# Editing a minibinder against archaeal ribonuclease P protein component 4

Target, archaeal ribonuclease P protein component 4: MKRIAAKRIQRLFRLAETIAHEKLHYANRYVELARKISMKYNVRIPSHLKRCFCKHCYTYLVPGKNCRVRLRSNRFPHVTITCYTCSKIIRYPYNTPRPPKRGGLADQNPRKHVTPTRPSSNTPRRTE

Starting binder: QLSELLLDPRFRFIKVLYEKDDLEAGRRAFRKSLEIVKAKFGEGSKEVEELIEMKRETLAEYEEDLAEEESQ

Predicted starting complex, target first:
Amino acid sequence: MKRIAAKRIQRLFRLAETIAHEKLHYANRYVELARKISMKYNVRIPSHLKRCFCKHCYTYLVPGKNCRVRLRSNRFPHVTITCYTCSKIIRYPYNTPRPPKRGGLADQNPRKHVTPTRPSSNTPRRTE
Amino acid sequence: QLSELLLDPRFRFIKVLYEKDDLEAGRRAFRKSLEIVKAKFGEGSKEVEELIEMKRETLAEYEEDLAEEESQ
């Protein structure tokens, strides 16, 4: 049952995302149902989905409509979300190790090319 | 109430189906949603067609989940 509940939660968040930009209040209902399922079956909502709603008032968060998102790098990278529905602030780090996205080039810096050391040879010795 | 039924007919169907985990209750809730959408947009409207397709997808996934659970 827990695996099915997790699938239901994910589907409900997909439905919320689909409708949120047109009808924000409808997205809140999908989030409410997902939270009920999470509590009923003791299934954790994944962190990336938990970030879609305010942890204080549980409204679905749409940047530019009902919340403001700011990137901070004062001491460490983190995200600050100000929820306009309840006026509270949510903070979380965003510098989480992730697999690289497809198609990204690592670096195109045309600086001097300094070739470091060559690999050393490894010749095992057999005596005895 | 009526205003809640008019807000999102897909939500009413999904809410009943998932909260009760009951296929028959979900089908009854869908029929109510379908009648409201038909009355508002017309029986042959794209809104009715989209709602019927959403039901088909939802119930297919629901039945797959039940079969998977029973095989464990």
């Amino acid at each position: 049952m827990k695996r099915i509940a997790a699938k239901r939660i994910q589907r409900l968040f997909r439905l919320a995302e689909t409708i949120a930009h047109e009808k924000l209040h409808y997205a809140n209902r999908y989030v409410e149902l997902a939270r009920k399922i999470s509590m009923k079956y003791n299934v954790r909502i994944p962190s990336h989905l938990k970030r879609c709603f305010c942890k204080h008032c549980y409204t679905y968060l749409v940047p530019g409509k009902n919340c403001r998102v700011r990137l901070r790098s004062n001491r460490f990278p983190h995200v600050t979300i100000t929820c306009y529905t309840c006026s509270k602030i949510i903070r979380y780090p965003y510098n989480t190790p992730r697999p690289p996205k497809r198609g990204g080039l690592a670096d195109q810096n045309p600086r001097k090319h300094v070739t470091p050391t060559r690999p050393s040879s490894n010749t095992p010795r057999r005596t005895e | 109430q009526l205003s809640e039924l008019l807000l999102d007919p897909r939500f009413r169907f999904i809410k009943v189906l998932y909260e009760k985990d009951d296929l028959e209750a979900g089908r009854r809730a869908f029929r109510k949603s379908l009648e409201i959408v038909k009355a508002k947009f017309g029986e042959g409207s794209k809104e009715v067609e989209e709602l019927i397709e959403m039901k088909r997808e939802t119930l297919a996934e629901y039945e797959e989940d039940l079969a998977e659970e029973e095989s464990q």

All structures and binding effects here are computed predictions, not laboratory measurements.

## 1. Asp8Glu, Phe41Tyr

Binder Asp8, in helix 1, rests against target Tyr26, while Phe41, in helix 2, has no lasting target contact. The mutant is predicted to far outperform the starting binder and becomes the working design.

Glu8 hydrogen-bonds to target Tyr26 and forms a salt bridge with target Arg29; Tyr41 stays off the interface. The longer acid probably reaches partners that aspartate cannot, though neither edit is tested alone.

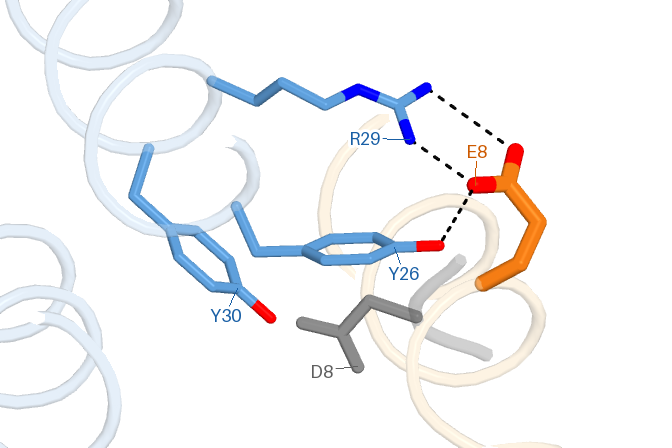
Asp8Glu near Tyr26, Arg29 and Tyr30, with the old side chain gray, the new one orange and target residues blue. Throughout, dashed lines are the polar contacts of just the one model drawn; the description keeps to bonds found in a majority of the models.

## 2. Leu7Val, Arg10Tyr, Thr58Ile

Binder Leu7 lies against target Lys23 and Tyr26, Arg10 hydrogen-bonds to target Tyr30, and Thr58 grazes target Arg11. The model estimates that these edits diminish binding, so they are dropped.

Val7 adds target Ile19, Tyr10 meets target Leu15, and Ile58 leans on target Arg11. However, Arg10's hydrogen bond and Glu8's salt bridge disappear, which may outweigh the extra packing.

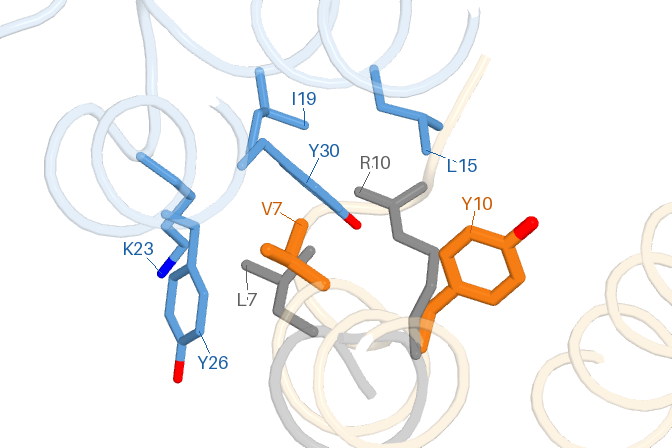
Leu7Val and Arg10Tyr with target Leu15, Ile19, Lys23, Tyr26 and Tyr30.

## 3. Leu7Phe, Ile14Val, Glu61Ile

Binder Leu7 contacts target Lys23 and Tyr26, and Ile14 brushes target Leu12, Leu15, Tyr30 and Leu33. Glu61, in helix 3, forms a salt bridge with target Arg11. With these edits, predicted binding is greatly weakened.

The mutant cannot be placed reliably on the target. Crowding at position 7, a smaller side chain at 14 and the lost charge could each contribute.

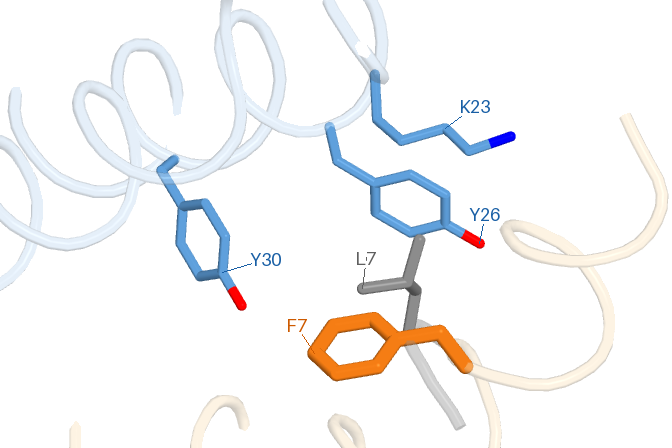
Leu7Phe overlaid on the working design's pose, with target Lys23, Tyr26 and Tyr30.

## 4. Glu4Lys, Asp21Ser, Glu61Asp

Binder Glu4, Asp21 and Glu61 form salt bridges with target Lys23, Arg8 and Arg11, respectively. Set against the working design, the mutant is a much weaker binder in the model.

No dependable pose emerges. Reversing, removing and shortening acids all at once plausibly spoils the match to this positively charged surface.

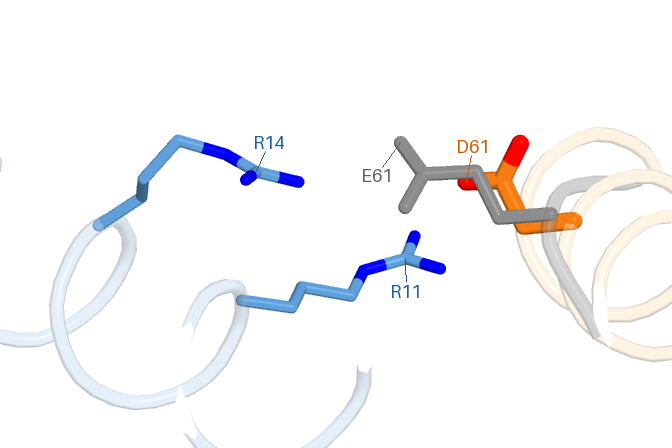
Glu61Asp superimposed on the working design's pose, beside target Arg11 and Arg14.

## 5. Pro9Ala

Binder Pro9 sits in helix 1 with no persistent target contact. With alanine there, the binder is expected to bind more tightly, and the edit joins the working design.

Ala9 stays clear of the target too, so contacts do not explain the gain. Alanine suits helices better than proline and may steady the stretch carrying Glu8, Arg10 and Phe11.

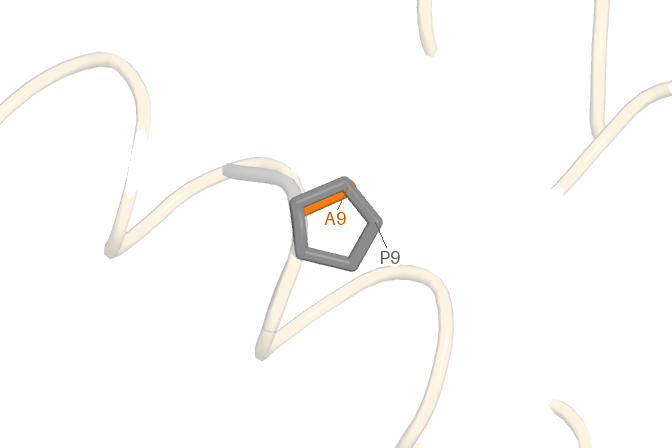
Pro9Ala, with no target residue near enough to draw.

## 6. Glu19Asp

Binder Glu19 touches target Leu33, and its backbone hydrogen-bonds to target Lys40. For the aspartate mutant, predicted affinity is similar, and Glu19 stays.

Asp19 keeps the backbone bond but lets go of target Leu33, suggesting that this packing contributes little.

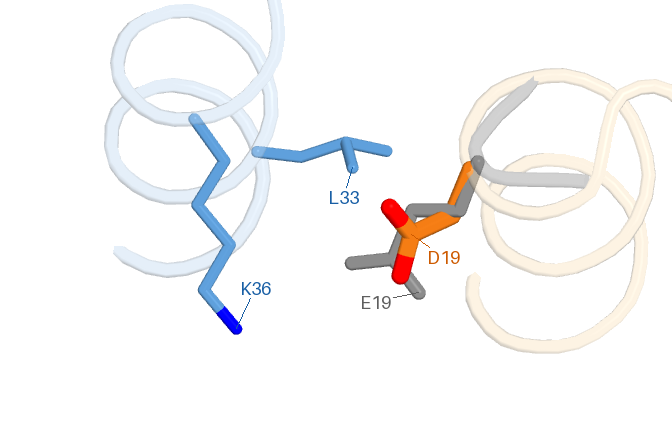
Glu19Asp beside target Leu33 and Lys36.

## 7. Ser3Ala, Lys15Ile, Glu61Lys

Binder Ser3 has no regular target partner. Lys15 rests on target Leu33, close to the like-charged Lys36, and Glu61 pairs with target Arg11 and Arg14. In the prediction, this mutant falls far short of the working design.

Ile15 packs against target Arg29, Tyr30 and Leu33, but Lys61 puts a positive charge beside target Arg11, and Leu7 slips off target Lys23 and Tyr26. Repulsion and a shifted helix 1 are both plausible causes.

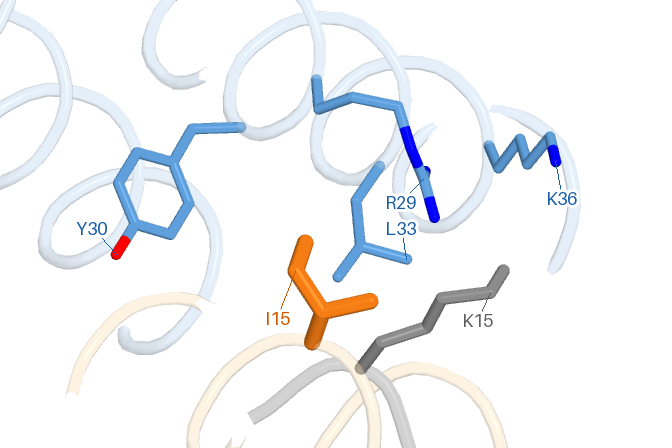
Lys15Ile among target Arg29, Tyr30, Leu33 and Lys36.

## 8. Asp65Tyr

Binder Asp65, in helix 3, touches target Ile4 and forms salt bridges with target Lys7 and Arg11. The model estimates that tyrosine reduces binding, so Asp65 stays.

Tyr65 retains the Ile4 contact but cannot form salt bridges. Since the edit comes alone, it is good evidence that this basic patch prefers an acid.

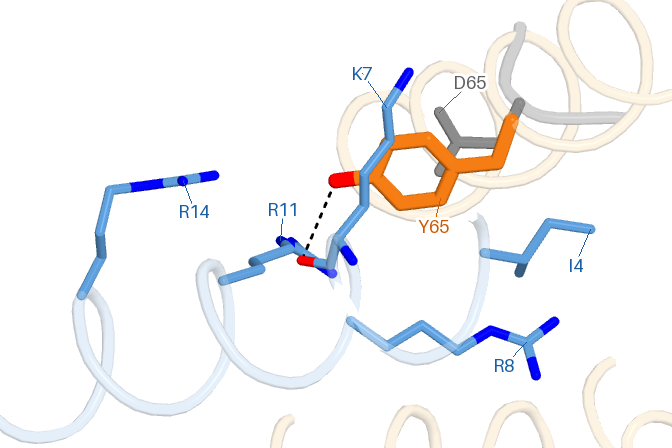
Asp65Tyr with target Ile4, Lys7, Arg8, Arg11 and Arg14.

## 9. Glu61Ala, Leu66Arg

Binder Glu61 pairs with target Arg11 and Arg14, while Leu66 only skims target Ile4. When both edits are introduced, predicted binding is essentially unchanged, and neither is kept.

Ala61 still touches target Arg11, and Arg66 lands near the like-charged target Arg8. The contacts do not explain this tolerance, but Glu61's salt bridges appear dispensable here.

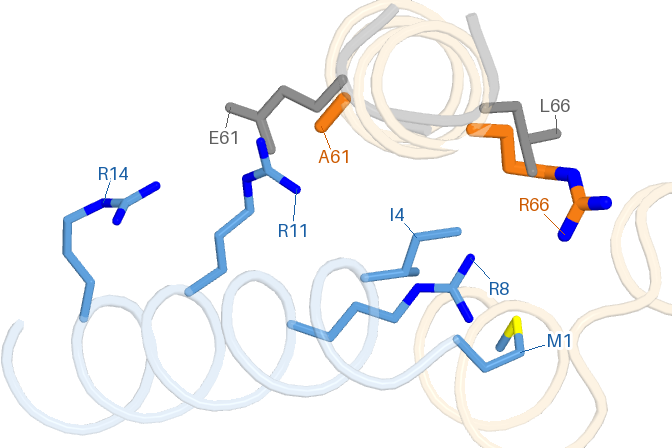
Glu61Ala and Leu66Arg with target Met1, Ile4, Arg8, Arg11 and Arg14.

## 10. Glu8Gly, Tyr18Lys, Glu61Asp

Binder Glu8 engages target Tyr26 and Arg29, Tyr18 lies against target Arg8, Leu12 and Ile37, and Glu61 pairs with target Arg11 and Arg14. The mutant is computed to be a far weaker binder than the working design.

Its placement is uncertain. Glycine removes Glu8's side chain and may loosen the helix, while lysine replaces a ring with a positive charge on an already basic surface.

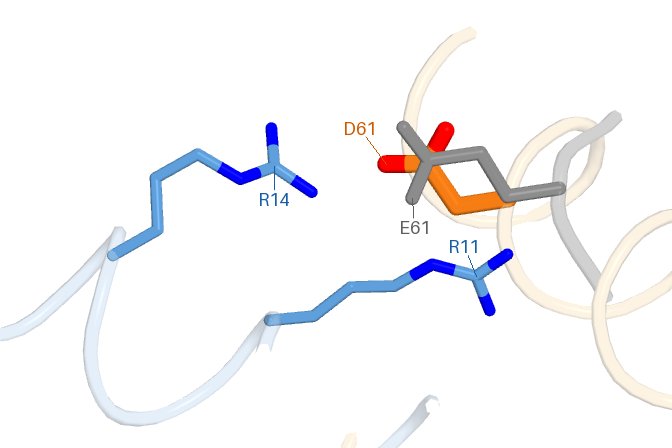
Glu61Asp laid over the working design's pose, with target Arg11 and Arg14.

## 11. Phe11Asp, Asp21Trp, Glu61Trp

Binder Phe11 nestles against target Tyr26, Arg29 and Tyr30. Asp21, in a loop, pairs with target Arg8, and Glu61 with target Arg11 and Arg14. With these edits, the modelled binder appears to bind far less tightly.

Again there is no trustworthy pose. Aspartate is probably a poor substitute for a ring among tyrosines, and the tryptophans trade charge for bulk.

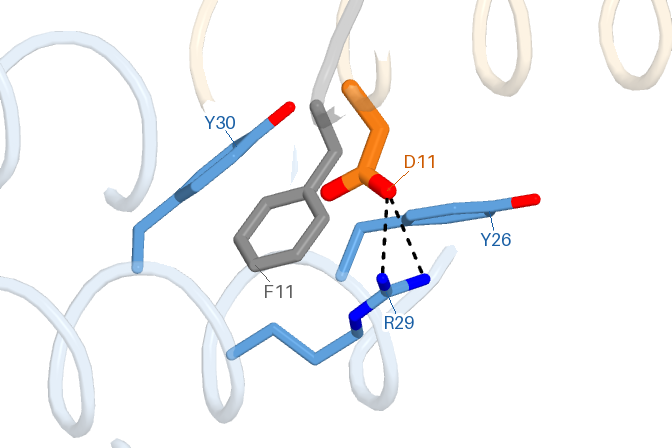
Phe11Asp with target Tyr26, Arg29 and Tyr30.

## 12. Tyr62Trp

Binder Tyr62, in helix 3, leans on target Arg8. The tryptophan mutant has about the same predicted affinity and is not adopted.

Trp62 makes the same contact, so either ring seems adequate against the arginine.

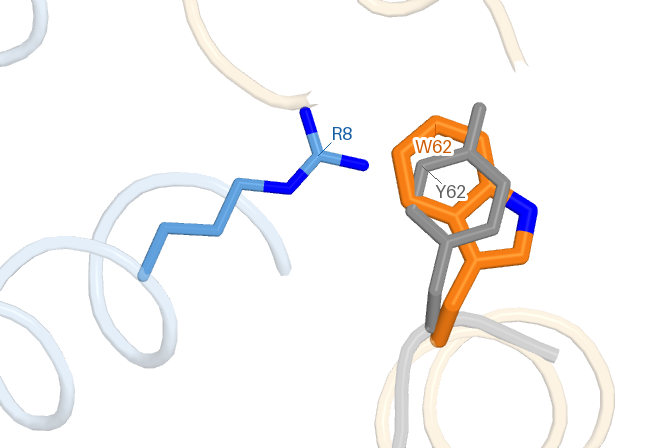
Tyr62Trp next to target Arg8.

## 13. Lys15Arg

Binder Lys15 touches target Leu33 and sits near target Lys36. The arginine mutant is predicted to perform like the working design, which keeps Lys15.

Arg15 still touches target Leu33 but now approaches target Arg29, apparently exchanging one like-charge neighbor for another.

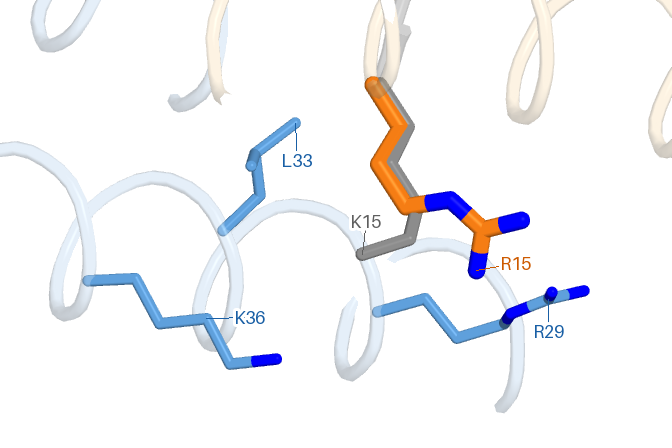
Lys15Arg with target Arg29, Leu33 and Lys36.

## 14. Glu8Asn, Tyr18His

Binder Glu8 bonds to target Tyr26 and Arg29, and Tyr18 covers target Arg8, Leu12 and Ile37. The model estimates that this pair of edits lowers affinity, so both are set aside.

Asn8 keeps the backbone bond to target Tyr26 but loses the side-chain bond and the salt bridge. His18 hydrogen-bonds to target Arg8 yet no longer reaches Leu12 or Ile37. Either set of losses could account for the decline.

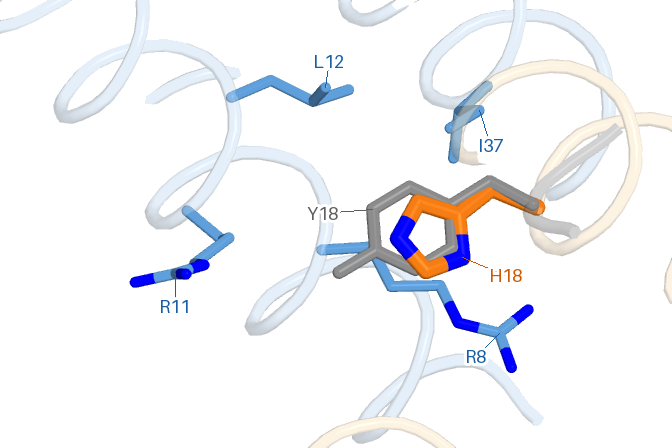
Tyr18His with target Arg8, Arg11, Leu12 and Ile37.

## 15. Phe11Tyr, Lys20Gln, Ile52Lys

Binder Phe11 sits against target Tyr26, Arg29 and Tyr30, while Lys20 and Ile52 have no lasting target contacts. When these edits enter, predicted binding improves, and all three are carried forward in the working design.

Tyr11 keeps the same neighbors, and Gln20 and Lys52 remain off the interface. Binder Asp65 gains a salt bridge with target Arg8, but some helix 1 contacts fade. The contacts offer no clear explanation, and no single edit can be credited.

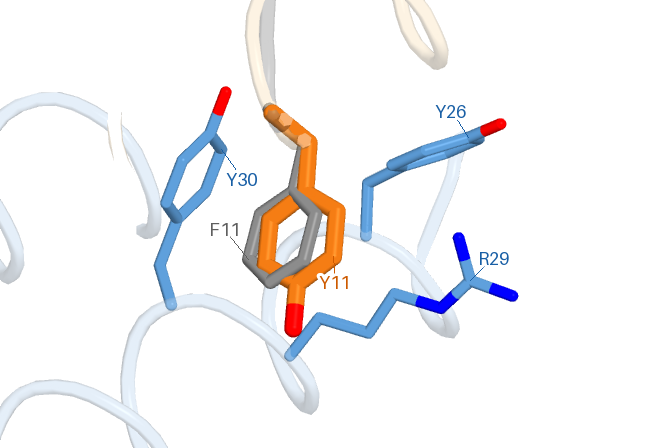
Phe11Tyr against target Tyr26, Arg29 and Tyr30.

## 16. Arg31Glu

Binder Arg31, in helix 2, does not regularly touch the target. The glutamate mutant is an equivalent binder in the model and is not retained.

Glu31 finds no target partner either, suggesting that extra negative charge does little away from the interface.

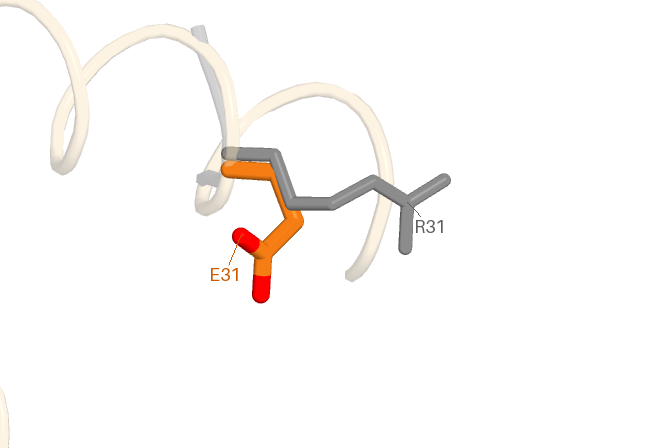
Arg31Glu, with no target residue within drawing distance.

## 17. Arg12Lys, Arg56Glu

Neither binder Arg12, in helix 1, nor Arg56, in helix 3, holds a target contact. With these edits, the binder is expected to bind less tightly, so both arginines stay.

The new residues also miss the target, and binder Asp65 switches from target Arg8 to Lys7. The contacts leave the drop unexplained, though an effect on the binder's own fold is possible.

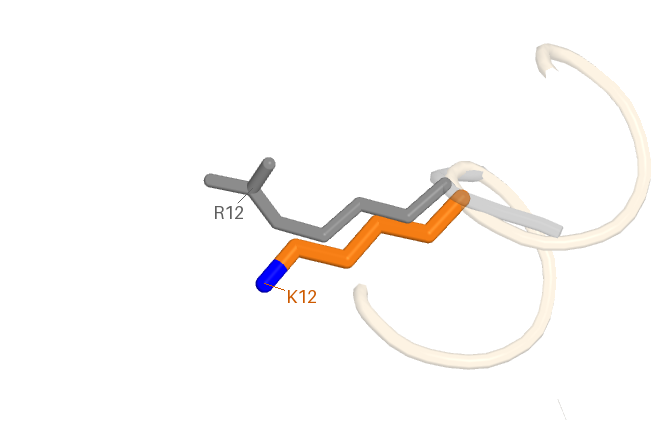
Arg12Lys, with no target residue close enough to show.

## 18. Glu4Gln, Tyr18Gln, Glu61Tyr

Binder Glu4 engages target Lys23, His25 and Tyr26. Tyr18 lies on target Arg8, Leu12 and Ile37 and hydrogen-bonds to Arg11, while Glu61 touches target Arg11 and pairs with Arg14. Predicted affinity is much lower than the working design's.

Gln4 only grazes the target, Gln18 keeps its packing partners but loses the hydrogen bond, and Tyr61 touches target Arg11 with no salt bridge. These polar losses probably add up.

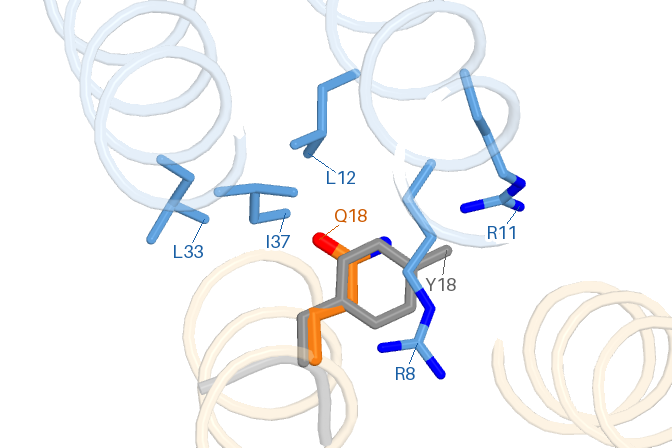
Tyr18Gln with target Arg8, Arg11, Leu12, Leu33 and Ile37.

## 19. Ile14Val, Glu19Asp

Binder Ile14 lightly touches target Leu12, Leu15, Tyr30 and Leu33, while Glu19 rests on target Leu33 and pairs with Lys36. The mutant is predicted to underperform the working design and is dropped.

Asp19 keeps its partners and adds a backbone bond to target Lys40. Val14 loses target Tyr30, and binder Tyr18 loses target Ile37. Glu19Asp alone is neutral in mutant 6, so suspicion falls on the smaller valine, although the background now differs.

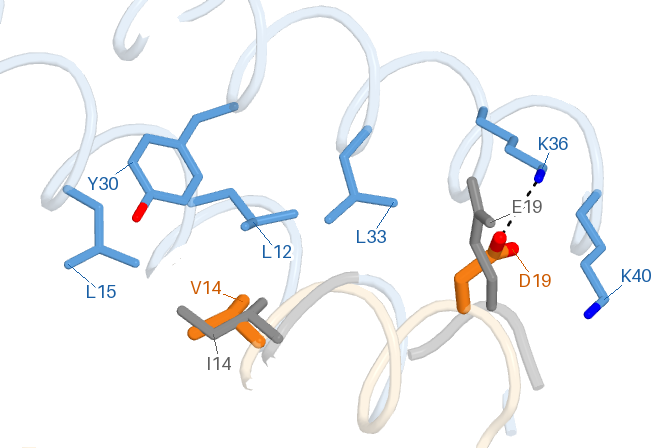
Glu19Asp and Ile14Val with target Leu12, Leu15, Tyr30, Leu33, Lys36 and Lys40.

## What the target wants from a binder

The best design is mutant 15, which carries Asp8Glu, Pro9Ala, Phe11Tyr, Lys20Gln, Phe41Tyr and Ile52Lys. It is predicted to bind far better than the starting binder, with a confidently modelled interface.

Final sequence: QLSELLLEARYRFIKVLYEQDDLEAGRRAFRKSLEIVKAKYGEGSKEVEELKEMKRETLAEYEEDLAEEESQ

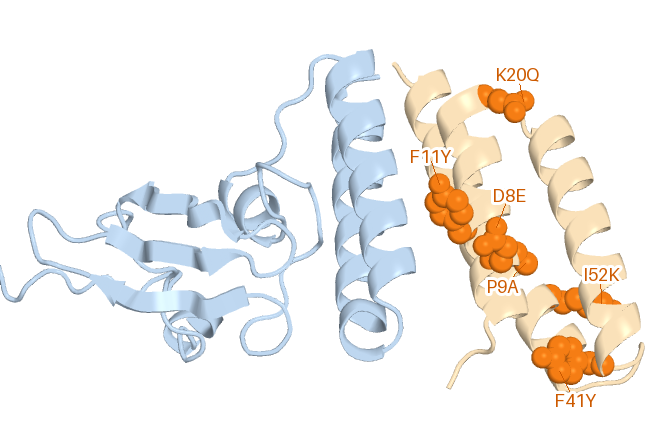
The final complex, with the target pale blue, the binder pale orange and side chains that differ from the start as orange spheres.

The predictions favor acids facing the target's basic residues: Glu4 at target Lys23, Glu8 at target Tyr26 and Arg29, Asp21 at target Arg8, and Asp65 at target Arg8 and Arg11. Only Asp65 is tested alone. Glu61 is less clear-cut: alanine is tolerated alongside Leu66Arg, and every other replacement comes with further edits.

Along binder helix 1, they favor rings at 11, against target Tyr26, Arg29 and Tyr30, and at 18, against target Arg8, Leu12 and Ile37. Leu7, Arg10 and Ile14 are best kept, and alanine is preferred to proline at 9. Conservative swaps at 15, 19 and 62 make little predicted difference.

They argue against stripping several interface acids at once, putting positive charge at 4, 18 or 61, and giving up salt bridges for extra packing, though most of that evidence comes from combined edits.